Engineer: The target is a CYTH domain-containing protein from a Caldilineaceae bacterium: MASSAYEVEIRFRVDNEEAAYVLLPFLAESLRAPTTWSTDILGRQLYAAGELLRIGRVSTPDGVRLFLGAKGPDVGRFANIRQEWGEEITNGATDSAILARMGIAGDFASGQAVEEALAAAGHQPFMSFSGVDRLGFYAPLDLHTKISRCPKIVGDGVLVELELAADSVAAAQAAEAKLRAIAQEYGITERLFREEPPTLLFRHTFPAEA

The starting antibody Fv, with its heavy (HC) and light (LC) chains each numbered sequentially, is: VH: QVQLQESGPGLVKPSETLSLTCTVSGFSVSDYNWHWVRQAPGKGLEWLGVIYTYGSTHYNTPFTSRLTISVDTSKNQFSLKLSSVTAADTAVYYCARDFYGYIDHWGQGTLVTVSS VL: EIVLTQSPDFQSVTPKEKVTITCRASQSIEAELHWYQQKPDQSPKLLIKHAFFLLSGIPSRFSGSGSGTDFTLTINSLEAEDAATYYCQQDVSTELTFGQGTKLEIK

The predicted pose of the binder on its target:
């Protein structure tokens, strides 16, 4: 059975990490070591319908880990609110909820086999980007924190994202209100923008269409 | 599977226009962005420009006044025209498929010599 | 313009040795760096995308690392067929740029 978890996110851009720590002092103590990643966005028709499908790759000391991710349409107003599914596919996929959602039956013995199955089903990559993230968690606010360096999204700047998880639409709306209050408390409300990284990537990748 | 094949004259006189065509098989030319890259004898790779799926182009700055890239969807081809050539334009010319920021397929390359 | 500078320009190498090639970007490109192999009289071939991801069908003796401005391509146990010129390339800017190339020859 697929997860029904929701992500509730707000974001803003700053010129460098130091500026982020000045605005949100808790970032300095919440963020962990940087992680380098590579992501393909799949299925241009899914994207046009407001959904997201992606394969993520993370460099670790023990090798490359692969992830399949899917997100439902955005239903937020102040924040982005999306249903989210995520599955590690480094060693393949068994009983995948995401593949089932895409109409793909069977088990797959490798991440490469999963990628090939998605492509064969018409979910070809159409955008690609990479970056370096610092992920974190600030327990007093139950807040997931992230700083991203991603040239295709923010140039030589830094993207700051704050996320709350929710297990229902009602909880997601409450989380949205909490993020609004945090933004007001720390004076970042006027810095926020609703465009998500895939939207900014689309503008970068297809500038004449944006 | 995917095949890119450059074609055109191997010899072009100075001041004339170099014209090349890339024939694409295995995919529709309308579904991808396409590059031209060249390599002078014994030298490195030099990016010339790209044509996007909807027909827009972007050229390397030194070539903006001389370079035209175009697509012919009915023939599944895209083309290069480089005007006012000199000996410095002697190179192997590659057509290439854009894989969303990097190049995953290259043509075999065709040598074009600019000589009187 | 983002300039990529490779080192060395040329290296004479012995089979089974570890070989390291570097690429330095004039500004941070984080991980938007790709590596190509061009054997004599052949077209270039993509080896690694996004600094670290080895493409399917490429031998595991090849690996890539780095982020920001400094990047490395490593061949852990060189084979004779690896004699080629290697290029790095970035796609952060709309104008793609390549490094000048690193030529490996077998001793």
């Amino acid at each position: 059975m697929a997860s029904s978890a929701y992500e509730v996110e707000i974001r803003f851009r700053v010129d460098n990490e130091e500026a982020a720590y000045v605005l949100l002092p808790f970032l300095a103590e919440s963020l962990r070591a940087p992680t380098t990643w590579s992501t393909d966005i799949l299925g241009r028709q899914l994207y046009a319908a407001g959904e997201l499908l992606r394969i993520g790759r993370v460099s670790t000391p023990d090798g490359v880990r692969l992830f399949l991710g899917a997100k439902g349409p955005d239903v937020g107003r102040f924040a982005n609110i999306r249903q989210e599914w995520g599955e590690e596919i480094t060693n393949g996929a068994t009983d995948s909820a995401i593949l089932a959602r895409m109409g793909i039956a069977g088990d797959f013995a490798s991440g490469q086999a999963v990628e090939e199955a998605l492509a064969a089903a018409g979910h070809q990559p159409f955008m690609s980007f990479s970056g370096v993230d610092r992920l974190g968690f600030y327990a007093p606010l139950d807040l997931h924190t992230k700083i991203s360096r991603c040239p295709k999204i923010v140039g030589d700047g830094v993207l700051v994202e704050l996320e709350l998880a929710a297990d229902s639409v009602a909880a997601a709306q409450a989380a949205e209100a909490k993020l609004r209050a945090i933004a007001q408390e720390y004076g970042i409300t006027e810095r926020l923008f609703r465009e998500e990284p895939p939207t900014l990537l689309f503008r970068h990748t297809f500038p004449a269409e944006a | 599977q995917v095949q890119l094949q450059e074609s055109g004259p191997g010899l072009v006189k100075p001041s004339e226009t170099l014209s090349l065509t890339c024939t694409v098989s295995g995919f529709s030319v309308s579904d991808y962005n396409w590059h031209w890259v060249r390599q002078a004898p014994g030298k490195g790779l030099e990016w010339l420009g790209v044509i996007y799926t909807y027909g827009s182009t972007h050229y390397n700055t030194p070539f903006t006044s001389r370079l035209t890239i175009s697509v012919d969807t009915s023939k599944n081809q895209f083309s290069l025209k480089l005007s006012s050539v000199t000996a410095a334009d002697t190179a192997v010319y590659y057509c290439a498929r854009d894989f969303y920021g990097y190049i995953d397929h290259w043509g075999q390359g065709t040598l074009v010599t600019v000589s009187s | 313009e983002i300039v990529l500078t490779q080192s060395p320009d040329f290296q004479s190498v012995t089979p089974k040795e570890k070989v390291t090639i570097t690429c330095r970007a004039s500004q941070s490109i984080e991980a938007e760096l790709h590596w190509y192999q061009q054997k004599p009289d052949q077209s270039p071939k993509l080896l690694i995308k996004h600094a670290f991801f080895l493409l399917s069908g490429i031998p595991s003796r090849f690996s890539g690392s780095g982020s920001g401005t400094d990047f490395t391509l490593t061949i852990n146990s060189l084979e004779a067929e690896d004699a080629a010129t290697y290029y790095c390339q970035q796609d952060v800017s709309t104008e793609l740029t390549f490094g000048q190339g690193t030529k490996l020859e077998i001793k």

Analyst: All structures and binding effects here are computed rather than measured.

Engineer: Should HC Ser56Val with LC His50Asn and Phe52Met be considered a gain-of-binding mutant?

Analyst: No, predicted binding drops sharply. Originally, LC His50 hydrogen-bonds to target Ser38, LC Phe52 lies across the target strands around Trp37 and Val58, and HC Ser56 has no steady contact. The mutant cannot be placed reliably. Losing both rings may be responsible, but their effects aren't separated.

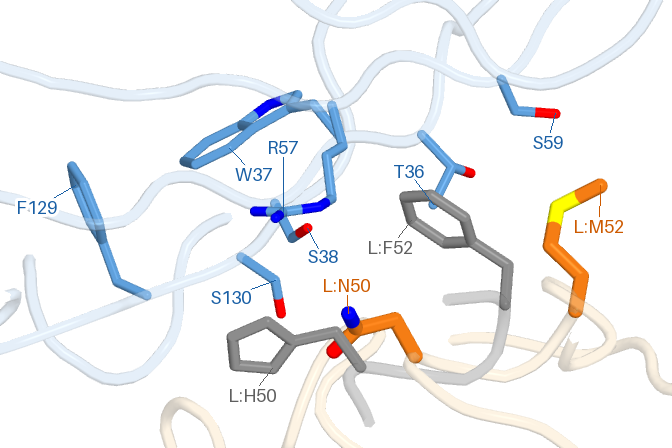
LC Phe52Met and His50Asn near target Trp37, Ser38 and Arg57, with old side chains gray, new ones orange and target residues blue. Only one of the repeated predictions is pictured each time, with dashes for its possible hydrogen bonds; the discussion ignores those that don't recur across predictions.

Engineer: Can you tell me whether HC Tyr100Phe with LC His50Leu and Asp91Trp improves or worsens binding?

Analyst: It greatly worsens predicted binding and leaves the pose uncertain. The hydrophobic replacements cannot reproduce LC His50's hydrogen bond or LC Asp91's salt bridge to target Lys152. HC Tyr100, which rests on target Phe126 and Met127, loses only its hydroxyl.

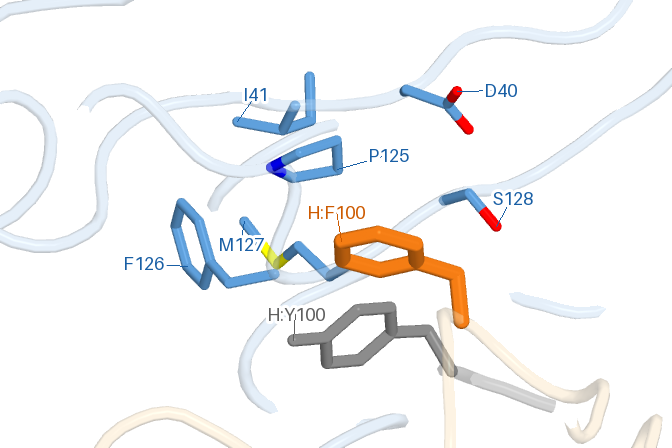
HC Tyr100Phe beside target Phe126, Met127 and Ser128.

Engineer: Does HC Tyr100Glu make the binder stick better?

Analyst: No, predicted binding is far worse, with no dependable pose. A carboxylate probably suits the greasy surface of target Phe126 and Met127 much less than the ring does.

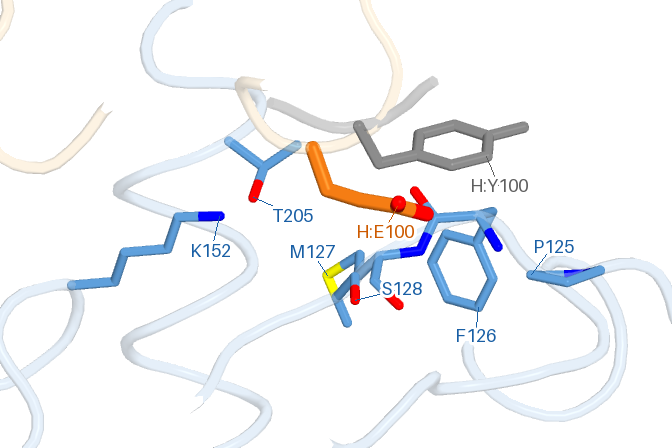
HC Tyr100Glu near target Phe126, Met127 and Lys152.

Engineer: Is HC Gly101Leu a gain-of-binding substitution?

Analyst: No, the predicted loss is large. Glycine only grazes target Lys152, whereas leucine packs against Lys152 and Thr205, and HC Tyr100 gains contact with target Ser128. These contacts don't explain the loss; perhaps the loop needs glycine's flexibility or small size.

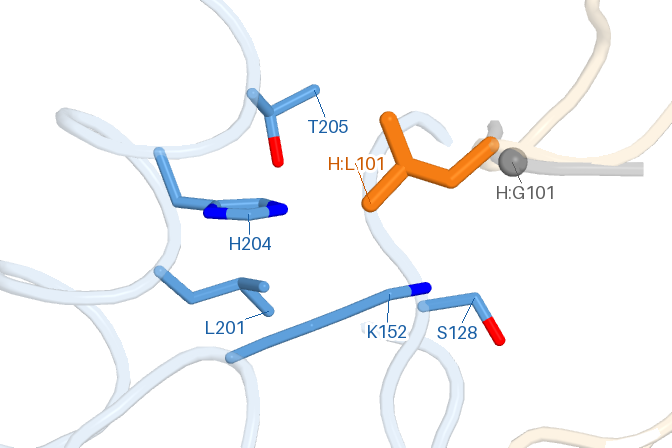
HC Gly101Leu near target Ser128, Lys152 and Thr205.

Engineer: Do LC Glu32Phe, Lys49Glu and Phe53Tyr together improve or worsen binding?

Analyst: They severely worsen modelled binding, and no clear pose emerges. LC Glu32 hydrogen-bonds to target Ser130 and pairs with Lys152, which phenylalanine cannot do. Reversing LC Lys49's charge likely turns its attraction to target Asp40 into repulsion. LC Phe53, against target Arg57 and Val64, changes more modestly.

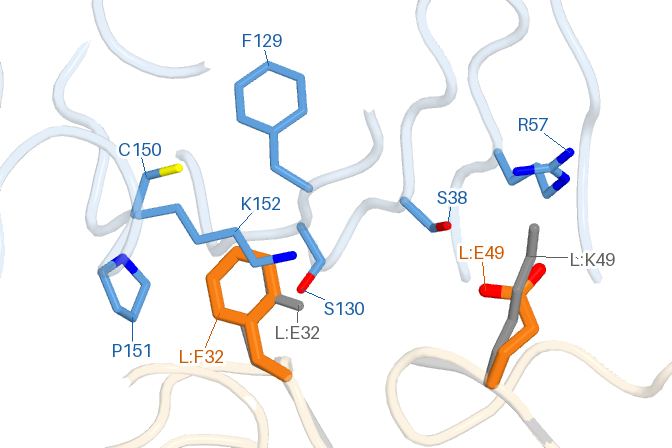
LC Glu32Phe and Lys49Glu laid onto the earlier pose, near target Arg57, Ser130 and Lys152.

Engineer: Does LC His50Tyr alone make the binder stick better?

Analyst: No, it is predicted to bind far worse. Histidine nestles against target Ser128, Phe129 and Ser130 while bonding to Ser38. Tyrosine may be too large there, though without a trustworthy pose that remains an inference.

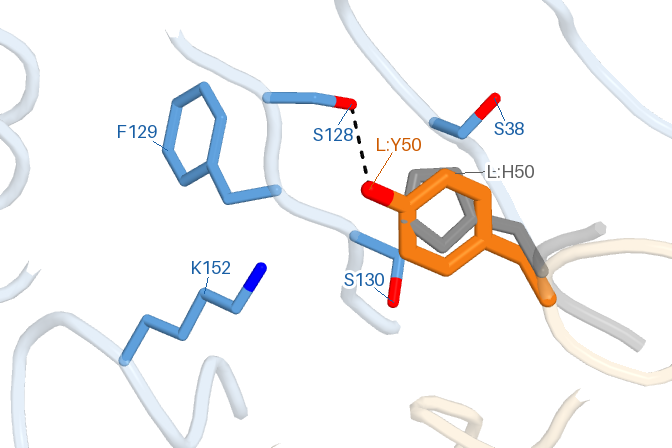
LC His50Tyr among target Ser38, Ser128, Phe129 and Ser130.

Engineer: Should HC Thr53Pro with LC Glu32Asp and Phe53Leu count as a gain?

Analyst: No, predicted binding falls. LC Asp32 keeps the hydrogen bonds to target Ser130 but loses the Lys152 salt bridge, plausibly because it is shorter. LC Leu53 retains its predecessor's contacts. HC Pro53 brushes target Phe206, which HC Tyr54 releases, and LC His50 loses packing against target Ser128 and Phe129. No single cause is isolated.

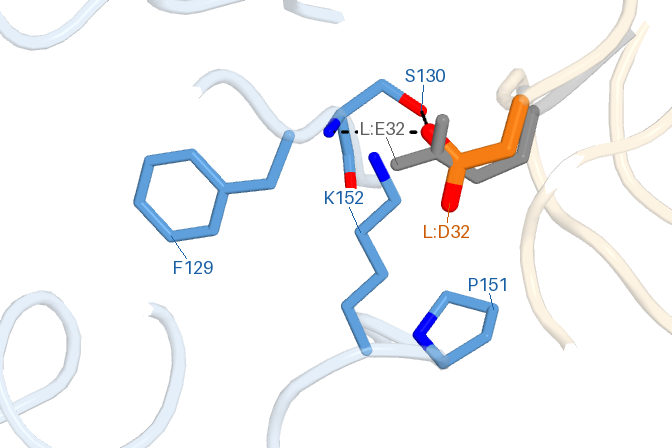
LC Glu32Asp beside target Ser130 and Lys152.

Engineer: Do HC Tyr54Lys and Ser56Leu with LC Lys49Trp improve or worsen binding?

Analyst: They make predicted binding much worse, with the pose unresolved. The mutant gives up HC Tyr54's ring against target Phe206 and Glu209, along with LC Lys49's salt bridge to target Asp40. Either could matter.

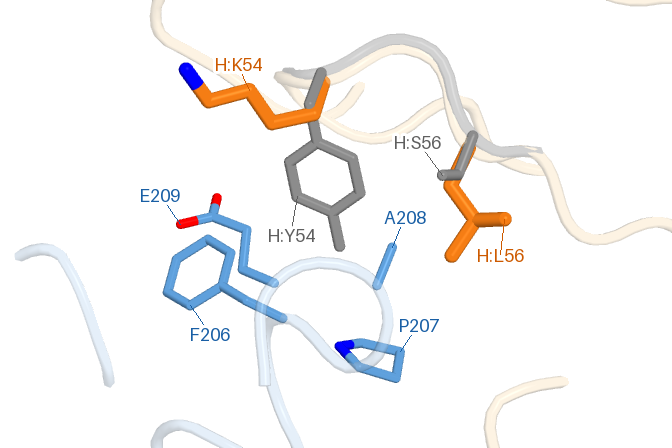
HC Tyr54Lys and Ser56Leu laid onto the earlier pose, near target Phe206 and Glu209.

Engineer: Do HC Thr53Pro, Tyr54Ser and Tyr100Thr make the binder stick better?

Analyst: Yes, predicted binding improves, and this becomes the working design. HC Thr100 keeps the packing against target Phe126 and Met127, reaches Pro125 and adds hydrogen bonds to Ser128. Its methyl and hydroxyl seem suited to this partly polar strand. HC Ser54 only skims target Ala208 and Glu209, but HC Pro53 now meets target Phe206, and HC Tyr52 meets target Pro207. The credit belongs to the combination.

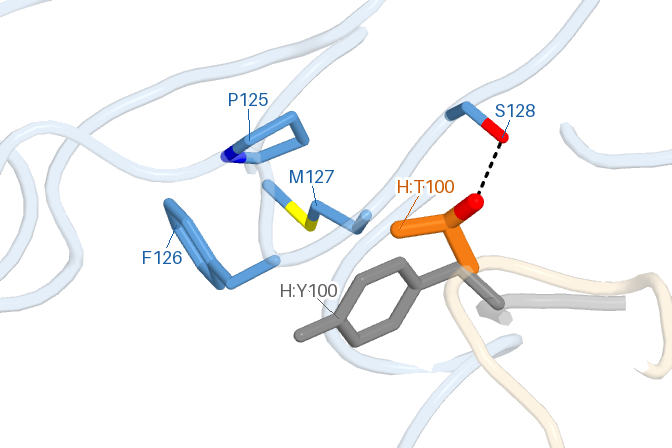
HC Tyr100Thr along target Pro125, Phe126, Met127 and Ser128.

Engineer: Should HC Tyr102Phe be considered a gain-of-binding substitution?

Analyst: Yes, it gains predicted binding and joins the working design. Tyrosine hardly reaches target Ser128, whereas phenylalanine packs against it, perhaps settling closer without the hydroxyl. HC Phe99 picks up target Phe126, while HC Thr100 loses target Pro125, Phe126 and the bond from its own backbone to Ser128.

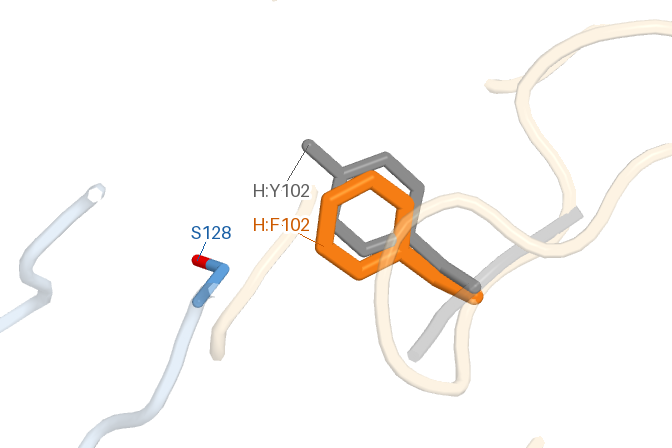
HC Tyr102Phe beside target Ser128.

Engineer: Does HC Ser54Tyr improve or worsen binding?

Analyst: It worsens computed binding, so serine stays. Light contact with target Pro207, Ala208 and Glu209 gives way to packing against Glu209 alone, and LC Val92's backbone gains a bond to target His204. The contacts offer no clear explanation.

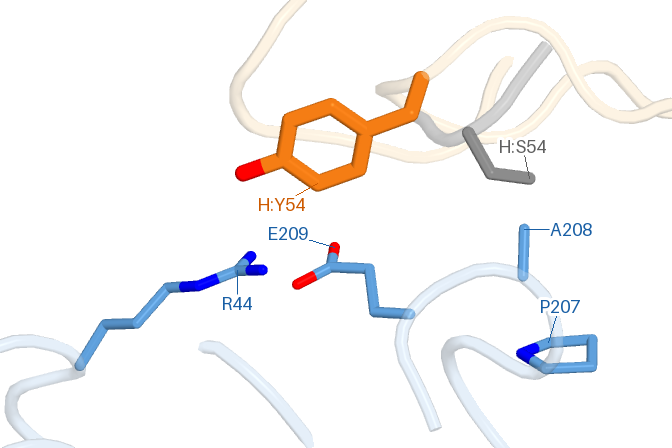
HC Ser54Tyr near target Pro207, Ala208 and Glu209.

Engineer: Does HC Thr100Asn make the binder stick better?

Analyst: No, it is expected to bind worse. Asparagine preserves the hydrogen bonds to target Ser128 and Lys152 and also bonds to Thr205, but loses Met127. Extra polar contact apparently doesn't make up for threonine's compact, branched shape.

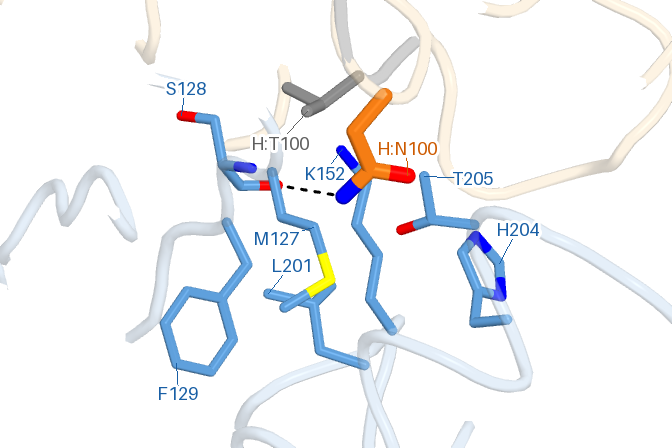
HC Thr100Asn among target Met127, Ser128, Lys152 and Thr205.

Engineer: Do HC Asn33Met and Thr100Ala with LC Glu32Tyr make a gain-of-binding mutant?

Analyst: No, predicted binding falls steeply. HC Met33 trades a hydrogen bond to target Thr205's backbone for packing against Phe206. HC Ala100 touches target Phe126 and Met127 but lacks threonine's hydrogen bonds. LC Tyr32 loses the salt bridge to target Lys152, and LC Ala31 its backbone bond to target Ser130. Together, this suggests that new packing poorly replaces these polar contacts.

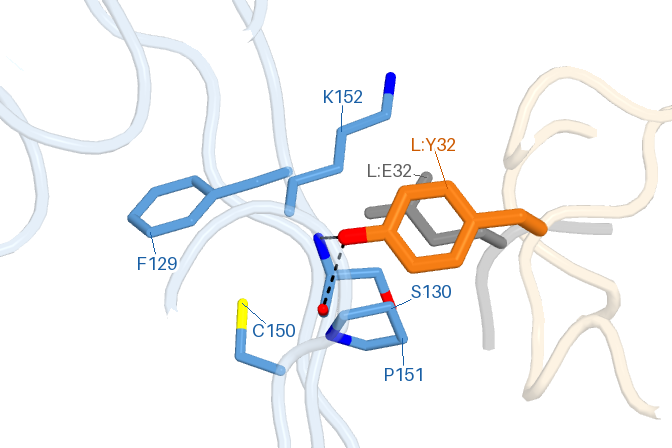
LC Glu32Tyr beside target Ser130, Pro151 and Lys152.

Engineer: Can you tell me whether HC Pro53Thr improves or worsens binding?

Analyst: It improves predicted binding, so the working design regains its original threonine. Both residues contact target Phe206, but HC Ser54 now hydrogen-bonds to target Pro207's backbone, and HC Phe99 reaches target Met127. Removing proline's constraint may let the loop position serine better.

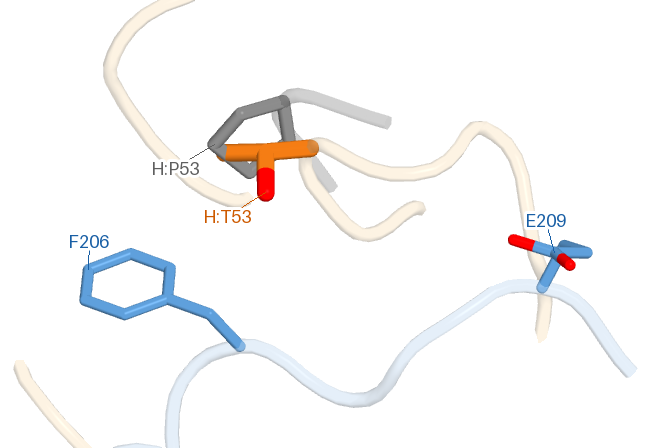
HC Pro53Thr near target Phe206 and Glu209.

Engineer: Does HC Thr100Tyr with LC Ala31Leu and Glu32Asp make the binder stick better?

Analyst: No, predicted binding is far weaker, with no reliable pose. In the working design, HC Thr100 hydrogen-bonds to target Ser128, Lys152 and Thr205, while LC Ala31 and Glu32 hold target Ser130. Added bulk and a shorter acid could disrupt that network.

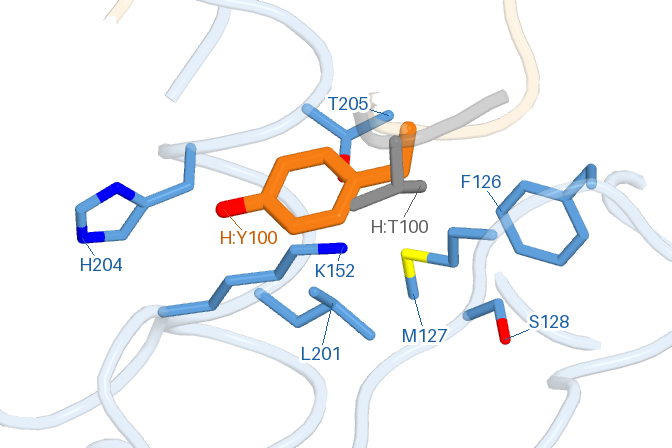
HC Thr100Tyr among target Ser128, Lys152 and Thr205.

Engineer: Which design is best overall?

Analyst: The one carrying HC Tyr54Ser, Tyr100Thr and Tyr102Phe, which has a confidently modelled interface and far better predicted binding than the start: VH: QVQLQESGPGLVKPSETLSLTCTVSGFSVSDYNWHWVRQAPGKGLEWLGVIYTSGSTHYNTPFTSRLTISVDTSKNQFSLKLSSVTAADTAVYYCARDFTGFIDHWGQGTLVTVSS VL: EIVLTQSPDFQSVTPKEKVTITCRASQSIEAELHWYQQKPDQSPKLLIKHAFFLLSGIPSRFSGSGSGTDFTLTINSLEAEDAATYYCQQDVSTELTFGQGTKLEIK

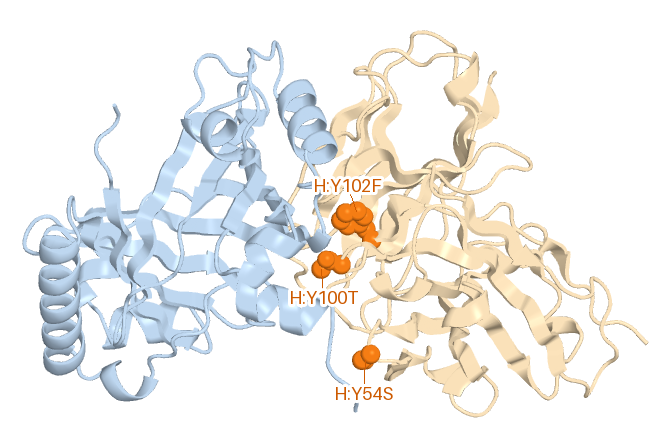
The final complex, with the target pale blue, the binder pale orange and side chains differing from the start as orange spheres.

Engineer: What does this target want from a binder?

Analyst: Along the target's Pro125 to Ser128 stretch, the predictions favor phenylalanines at HC 99 and 102 around a hydrogen-bonding HC Thr100 and a small HC Gly101. Against target Thr205 to Glu209, they favor compact, polar HC Asn33, Thr53 and Ser54, alongside HC Tyr52's ring.

In the light chain, they favor keeping complementary charges: LC Glu32 and Asp91 for target Lys152, LC Glu30 for target Arg149, and LC Lys49 for target Asp40. LC His50 supplies a small polar ring at target Ser38, and LC Phe52 covers the neighboring strands. Of these, only LC His50 is varied alone.

The predictions argue against tyrosine at LC 50 or HC 54, proline at HC 53, glutamate or asparagine at HC 100, leucine at HC 101, and combinations that sacrifice salt bridges.